# Nanobody design against an ArnR1-like winged helix-turn-helix protein

The target is an ArnR1-like winged helix-turn-helix domain-containing protein from Candidatus Bathyarchaeota archaeon.

Target sequence (possibly a single domain): MPHQKPSKLELYVEILRSLEKLQSSNILSIQEATNIEQAFLRRAMSFLEAQNLVRRESVQNETFYMTTPRGDRVSRYFTASPQPEQPNENPLNRLA

Starting nanobody, numbered sequentially along the chain: EVQLVESGGGLVQAGGSLRLSCVASGITISNDLMAWYRQPPGNERDWVATILGDVTLYADSVKGRFTVSRDNAKNTLYLQMNSLEPEDTATYYCWDLDNDIWGQGTLVTVSS

The predicted pose of the binder on its target:
Amino acid sequence: MPHQKPSKLELYVEILRSLEKLQSSNILSIQEATNIEQAFLRRAMSFLEAQNLVRRESVQNETFYMTTPRGDRVSRYFTASPQPEQPNENPLNRLA
Amino acid sequence: EVQLVESGGGLVQAGGSLRLSCVASGITISNDLMAWYRQPPGNERDWVATILGDVTLYADSVKGRFTVSRDNAKNTLYLQMNSLEPEDTATYYCWDLDNDIWGQGTLVTVSS
């Protein structure tokens, strides 16, 4: 049986991927896209912002979130899942 | 000059413990996404653990036995390895995603 329990970091990456797909989104749309519990999502967004992986903008009294360039790189590092295999996405491989 | 240097590897008996260090110079790693990988003899490099800020993620094979930590004052990433098994025998590497650099590796040999 594959391991089914997502880690905190896996959930953070899921948020980043959703934001990349949505381009920019408010908190409710992120929650809908990820099905992540609201209290965790709020803490996760705070962490992601503190790590400069997401940023926010206010437009007409509504807050939107989007990924930063660093957030995009982190998301791509994890695109295959938290599994230990990172064969062809290793940074050294892109130099070859 | 920017580099990562691993140390702390060696020969240890099964059930034993080792702590690996990855010292960064020329960069500050305090907020970087860092990872530990290992390459068993004759095999491909496998992911072991990742740390981003203070949040960690582990491969299933090491979960509960290995712990990643970071000492910002020493600009050093650690891998504490407990309950070592012969299957943990490998060269261990640290990697910094943000700066796209690898260390040279430190060999861990676990004898039965």
């Amino acid at each position: 049986m594959p391991h089914q329990k997502p880690s905190k970091l896996e959930l953070y990456v899921e948020i980043l991927r959703s934001l990349e797909k949505l381009q920019s989104s408010n908190i409710l749309s992120i929650q809908e896209a990820t099905n992540i519990e609201q209290a965790f999502l709020r803490r996760a967004m705070s962490f992601l912002e503190a790590q400069n992986l997401v940023r926010r903008e206010s437009v007409q009294n509504e807050t939107f979130y989007m990924t930063t360039p660093r957030g995009d790189r982190v998301s791509r590092y994890f695109t295959a899942s938290p599994q230990p295999e990172q064969p062809n996405e290793n940074p050294l491989n892109r130099l070859a | 000059e920017v580099q990562l240097v691993e140390s702390g590897g060696g020969l240890v008996q099964a059930g034993g413990s080792l702590r690996l260090s990855c010292v960064a110079s020329g960069i500050t790693i305090s907020n970087d996404l860092m990872a530990w990988y290992r390459q068993p003899p004759g095999n491909e490099r496998d992911w072991v653990a990742t740390i981003l800020g203070d949040v960690t993620l582990y491969a299933d094979s090491v979960k509960g036995r290995f712990t990643v930590s970071r000492d910002n004052a020493k600009n050093t990433l650690y891998l504490q390895m407990n309950s070592l098994e012969p299957e943990d025998t490998a060269t261990y590497y640290c990697w910094d995603l943000d700066n796209d650099i690898w260390g040279q590796g430190t060999l861990v040999t676990v004898s039965s």

All structures and binding outcomes here are computed predictions, with no measurements behind them.

## 1. Ala35 to Trp

The binder's Ala35, in CDR1, only grazes target Tyr77. In the Trp35 variant, predicted recognition of the target is far poorer. No reliable binding pose emerges, probably because the large indole has no room here.

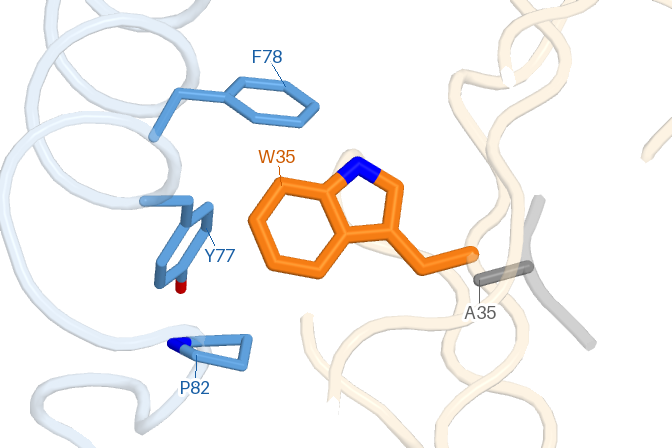
Ala35 to Trp near target Tyr77, Phe78 and Pro82, with the old side chain gray, the new one orange and target residues blue. The close-ups each come from a single predicted structure, whose polar contacts are dashed; the text goes by what most predictions agree on, which may be fewer bonds.

## 2. Leu97 to Met and Asp100 to Arg

In the binder's CDR3, Leu97 rests on target Tyr77 and Asp100 forms a salt bridge with target Arg94. With both substitutions, binding is likely to be better, and this variant becomes the parent. Met97 spreads across target Arg73, Val74 and Tyr77, while Arg100 has no stable partner. Methionine's longer reach may outweigh the lost bridge, though neither substitution is tested alone.

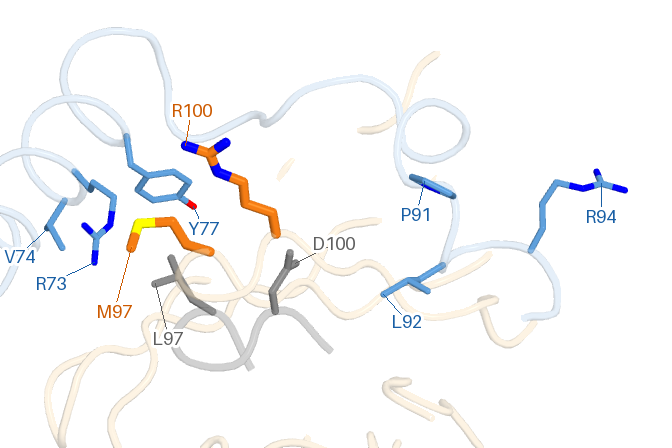
Leu97 to Met and Asp100 to Arg, with target Arg73, Val74, Tyr77 and Arg94.

## 3. Leu52 to Met and Arg100 to Gln

The binder's Leu52, in CDR2, packs against target Leu9, while its Arg100 makes no lasting contact. This variant is predicted to perform far worse than the parent. Met52 lies against target Phe47 and Leu53 instead, and Gln100 finds no partner. Several contacts elsewhere disappear, so a disturbed fit around position 52 is a plausible cause.

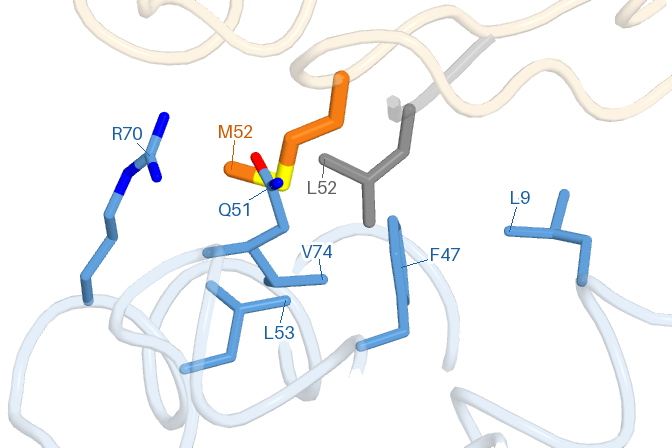
Leu52 to Met, with target Leu9, Phe47 and Leu53.

## 4. Asp32 to Tyr and Leu57 to Ser

The binder's Asp32 (CDR1) brushes target Arg70, and its Leu57 (CDR2) lies on target Leu9 and Glu10. The predicted effect on binding is a large reduction. Tyr32 remains peripheral, Ser57 keeps only Leu9, and binder Thr50 loses its hydrogen bond to target Tyr77. These losses may matter, but either substitution could be responsible.

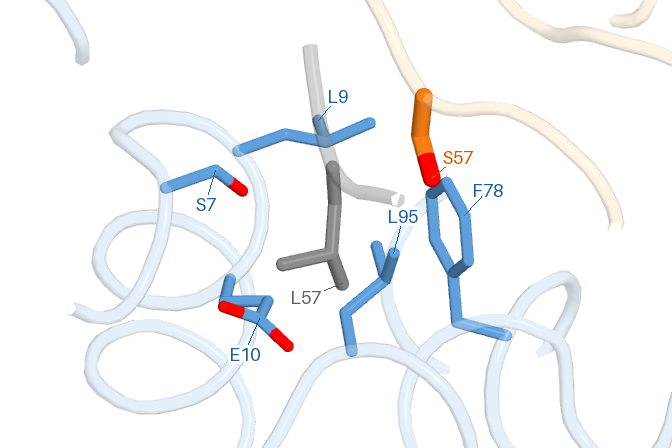
Leu57 to Ser, with target Ser7, Leu9 and Glu10.

## 5. Val55 to Ile

The binder's Val55, in CDR2, nestles among target Lys8, Leu9, Tyr12 and Phe47. With isoleucine, modelled recognition is poorer. Ile55 loses Lys8, and binder Leu52 comes away from target Leu9. The site seems snug enough for one extra methylene to unsettle its neighbours.

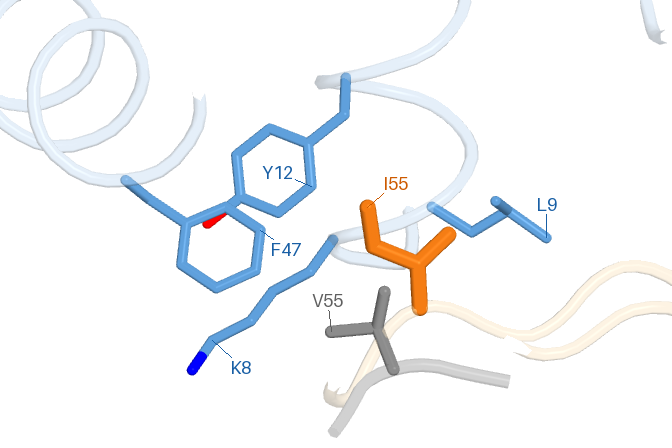
Val55 to Ile, with target Lys8, Leu9, Tyr12 and Phe47.

## 6. Thr50 to His

The binder's Thr50, in CDR2, hydrogen-bonds to target Tyr77. If histidine replaces it, binding is likely to be better, and the substitution is carried forward. His50 retains the bond and also packs against target Tyr77 and Phe78, although binder Met97 loses target Arg73. A flat ring with polar nitrogens probably suits this aromatic patch by doing both jobs.

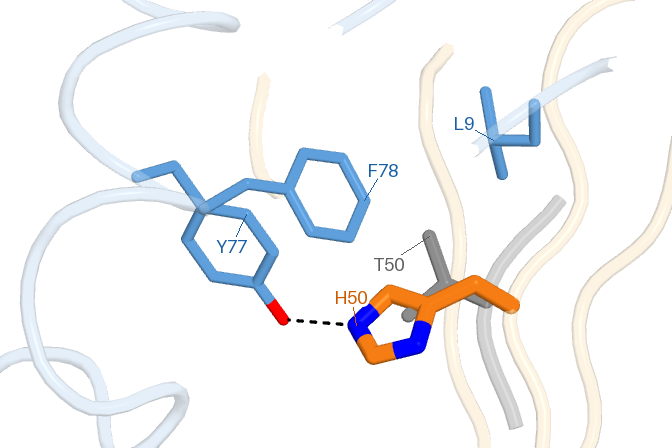
Thr50 to His, with target Leu9, Tyr77 and Phe78.

## 7. Leu33 to Tyr and His50 to Met

The binder's Leu33, in CDR1, covers target Val74, Tyr77 and Phe78, and its His50 shares both aromatics while hydrogen-bonding to Tyr77. The variant performs far worse than the parent in prediction, and the model cannot place it with confidence. Tyrosine may crowd the patch and methionine is a poor hydrogen-bond partner, but their effects cannot be separated.

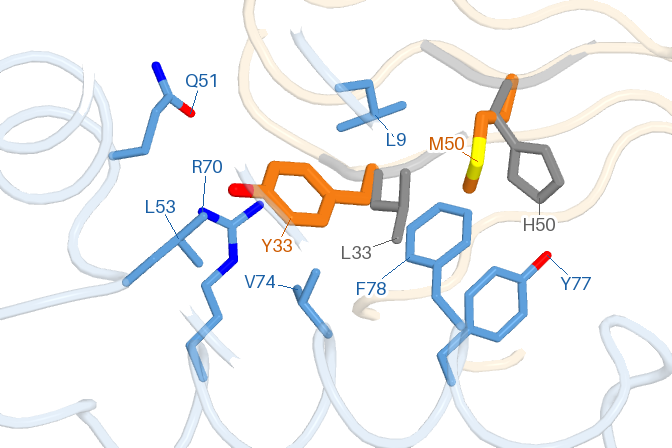
Leu33 to Tyr and His50 to Met, overlaid on the parent's pose with target Val74, Tyr77 and Phe78.

## 8. Asp32 to Val and Gly53 to Tyr

The binder's Asp32 and Gly53 (CDR2) make glancing contact with target Arg70 and Gln51, respectively. The computed effect on binding is a steep reduction. No dependable pose is found, and the faint original contacts do not explain why. Replacing glycine could strain the loop, or Asp32 could help shape CDR1.

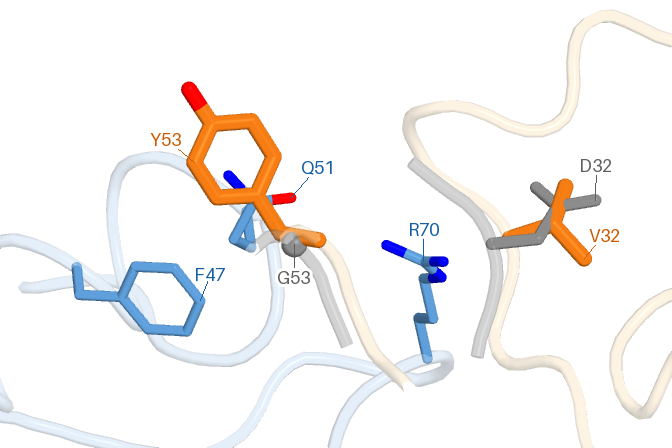
Gly53 to Tyr and Asp32 to Val, with target Phe47, Gln51 and Arg70.

## 9. Asp32 to Pro and Ala35 to Met

The binder's Asp32 just reaches target Arg70, and its Ala35 just reaches target Tyr77. In this variant, predicted recognition is much poorer. Pro32 stays marginal and Met35 meets target Pro84, but binder framework residue Tyr37 loses its hydrogen bond to target Tyr77. As with tryptophan, bulk at position 35 looks disruptive, though proline may contribute.

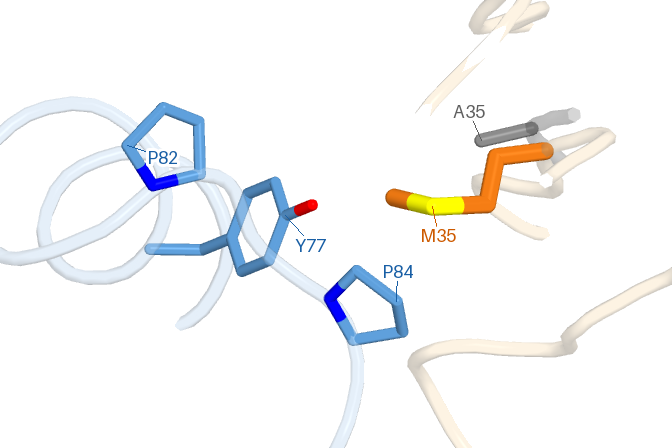
Ala35 to Met, with target Tyr77, Pro82 and Pro84.

## 10. Leu57 to Asp and Trp95 to Phe

The binder's Leu57 contacts target Leu9 and Glu10, and its Trp95, in CDR3, contacts target Tyr77 and Pro84. If both are replaced, binding is expected to improve, and this variant is the new parent. Asp57 keeps Leu9 and hydrogen-bonds to target Ser7, despite the like charge of Glu10 nearby. Phe95 keeps Tyr77, and binder His50 gains target Leu9. The new bond, the smaller ring or both may help.

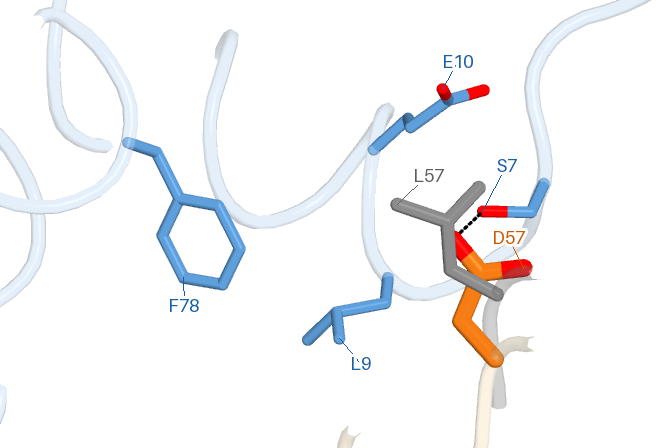
Leu57 to Asp, with target Ser7, Leu9 and Glu10.

## 11. Asp57 to Phe

The binder's Asp57 bonds to target Ser7 and touches target Leu9, close to Glu10. The Phe57 variant is predicted to perform worse than the parent. The ring retains Leu9, but the hydrogen bond goes, the pose shifts and binder Leu52 leaves Leu9. A compact group that reaches Ser7 appears more valuable than relief from charge repulsion.

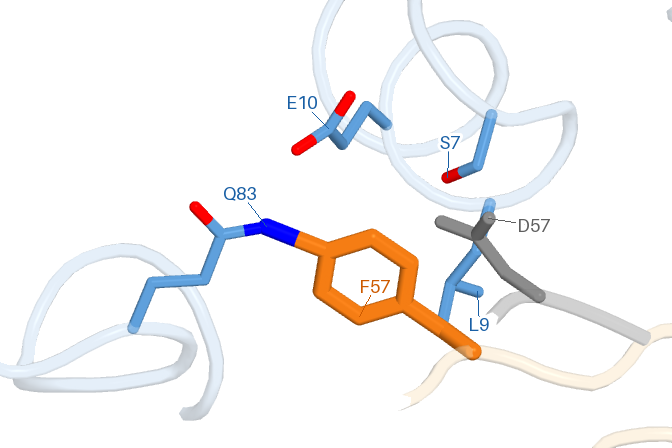
Asp57 to Phe, with target Ser7, Leu9 and Glu10.

## 12. Leu52 to Gln

The binder's Leu52 bridges target Leu9 and Phe47. The predicted effect of glutamine is a sharp reduction in binding. The complex has no convincing pose, probably because a polar amide is costly to bury between these hydrophobic residues.

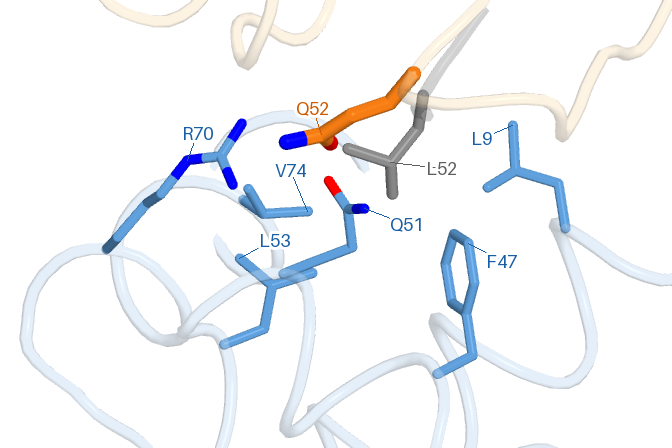
Leu52 to Gln, overlaid on the parent's pose with target Leu9 and Phe47.

## 13. Asp98 to Tyr

The binder's Asp98, in CDR3, forms a salt bridge with target Arg70. In the Tyr98 variant, computed recognition is poorer. Tyrosine packs against target Arg70 and Val74 and makes a backbone hydrogen bond with target Arg73. These additions apparently cannot replace a negative charge beside two arginines.

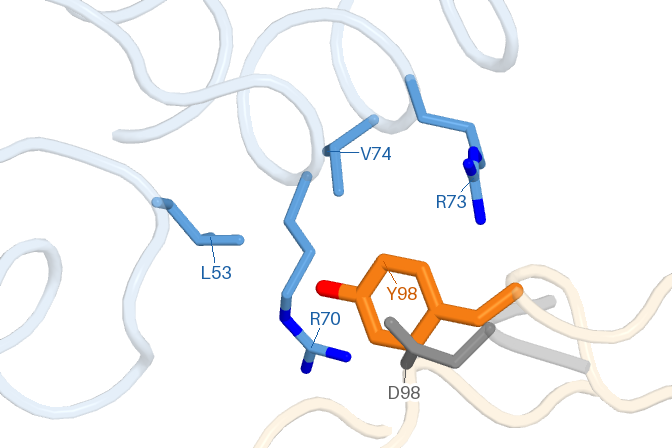
Asp98 to Tyr, with target Arg70, Arg73 and Val74.

## 14. Leu33 to Phe and Arg100 to Ser

The binder's Leu33 sits on target Val74, Tyr77 and Phe78, and its Arg100 now leans on target Leu92. With this pair of substitutions, binding is likely to be poorer. Phe33 touches the same residues as leucine, while Ser100 has no consistent contact. Either the lost Leu92 packing or an awkward fit of the ring could account for the decline.

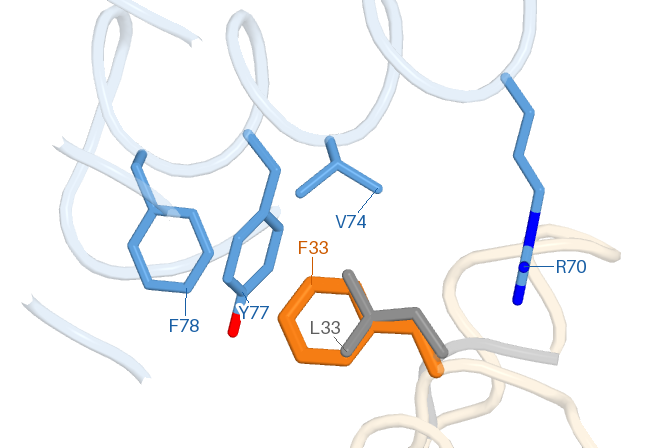
Leu33 to Phe, with target Val74, Tyr77 and Phe78.

## 15. His50 to Lys and Phe95 to Glu

The binder's His50 packs against target Leu9, Tyr77 and Phe78 and hydrogen-bonds to Tyr77, which binder Phe95 also touches. The variant is expected to perform far worse than the parent. Lys50 loses both the bond and Leu9, and Glu95 only skims target Tyr77 and Pro84. Together they replace rings with charges on a largely nonpolar surface, which is probably the cost.

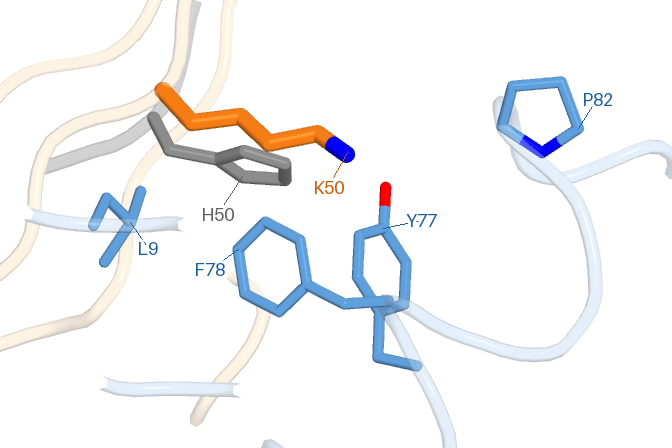
His50 to Lys, with target Leu9, Tyr77 and Phe78.

## 16. Leu52 to Phe and Met97 to Val

The binder's Leu52 lies between target Leu9 and Phe47, and its Met97 spans target Val74 and Tyr77. The modelled effect on binding is a large reduction. Phe52 touches target Phe47, Gln51, Leu53 and Arg70 but leaves Leu9, and binder Val55 loses Phe47. The shorter Val97 keeps only Tyr77. Both may contribute, and Phe52 echoes Met52 in suggesting that hydrophobicity needs the right shape here.

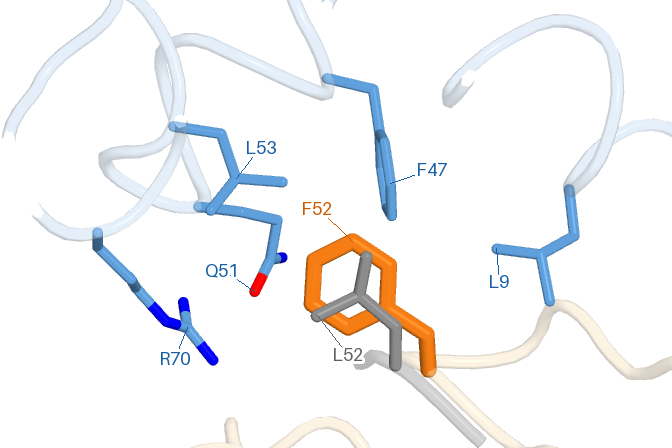
Leu52 to Phe, with target Leu9, Phe47, Gln51, Leu53 and Arg70.

## The best design

The best design is variant 10, which carries Thr50 to His, Leu57 to Asp, Trp95 to Phe, Leu97 to Met and Asp100 to Arg. It is predicted to bind far better than the starting nanobody, with a confidently modelled interface.

Final sequence: EVQLVESGGGLVQAGGSLRLSCVASGITISNDLMAWYRQPPGNERDWVAHILGDVTDYADSVKGRFTVSRDNAKNTLYLQMNSLEPEDTATYYCFDMDNRIWGQGTLVTVSS

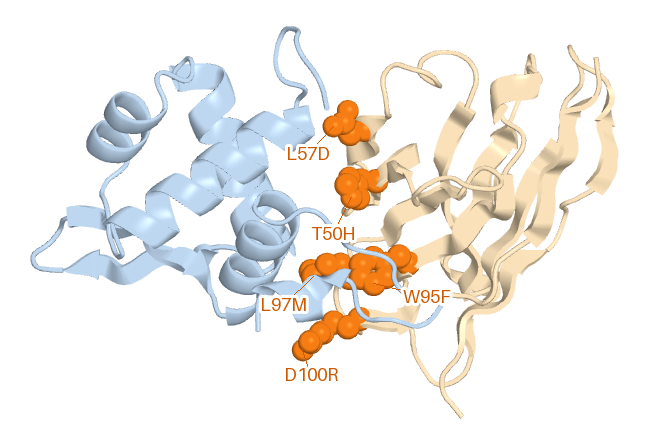
The final complex, with the target pale blue, the binder pale orange and side chains that differ from the start as orange spheres.

## What this target wants from a binder

The predictions favor close packing around target Val74, Tyr77 and Phe78. Binder Leu33, Phe95 and Met97 supply nonpolar surface, while His50 and Tyr37 hydrogen-bond to Tyr77. Of these, only His50 shows a predicted gain as a single substitution.

Around target Leu9 and Phe47, they favor modest branched side chains, namely binder Leu52 and Val55. At the edges they favor polar partners: binder Asp57 for target Ser7, and binder Asp98 for target Arg70, which also bonds to the backbone of binder Asn31.

The predictions argue against bulk at binder positions 35 and 55, a polar residue at 52, and trading either of those aspartates for an aromatic ring. Evidence from paired substitutions also cautions, less firmly, against replacing binder Asp32 or Gly53, enlarging Leu33, reshaping Leu52 or putting charges at 50 and 95.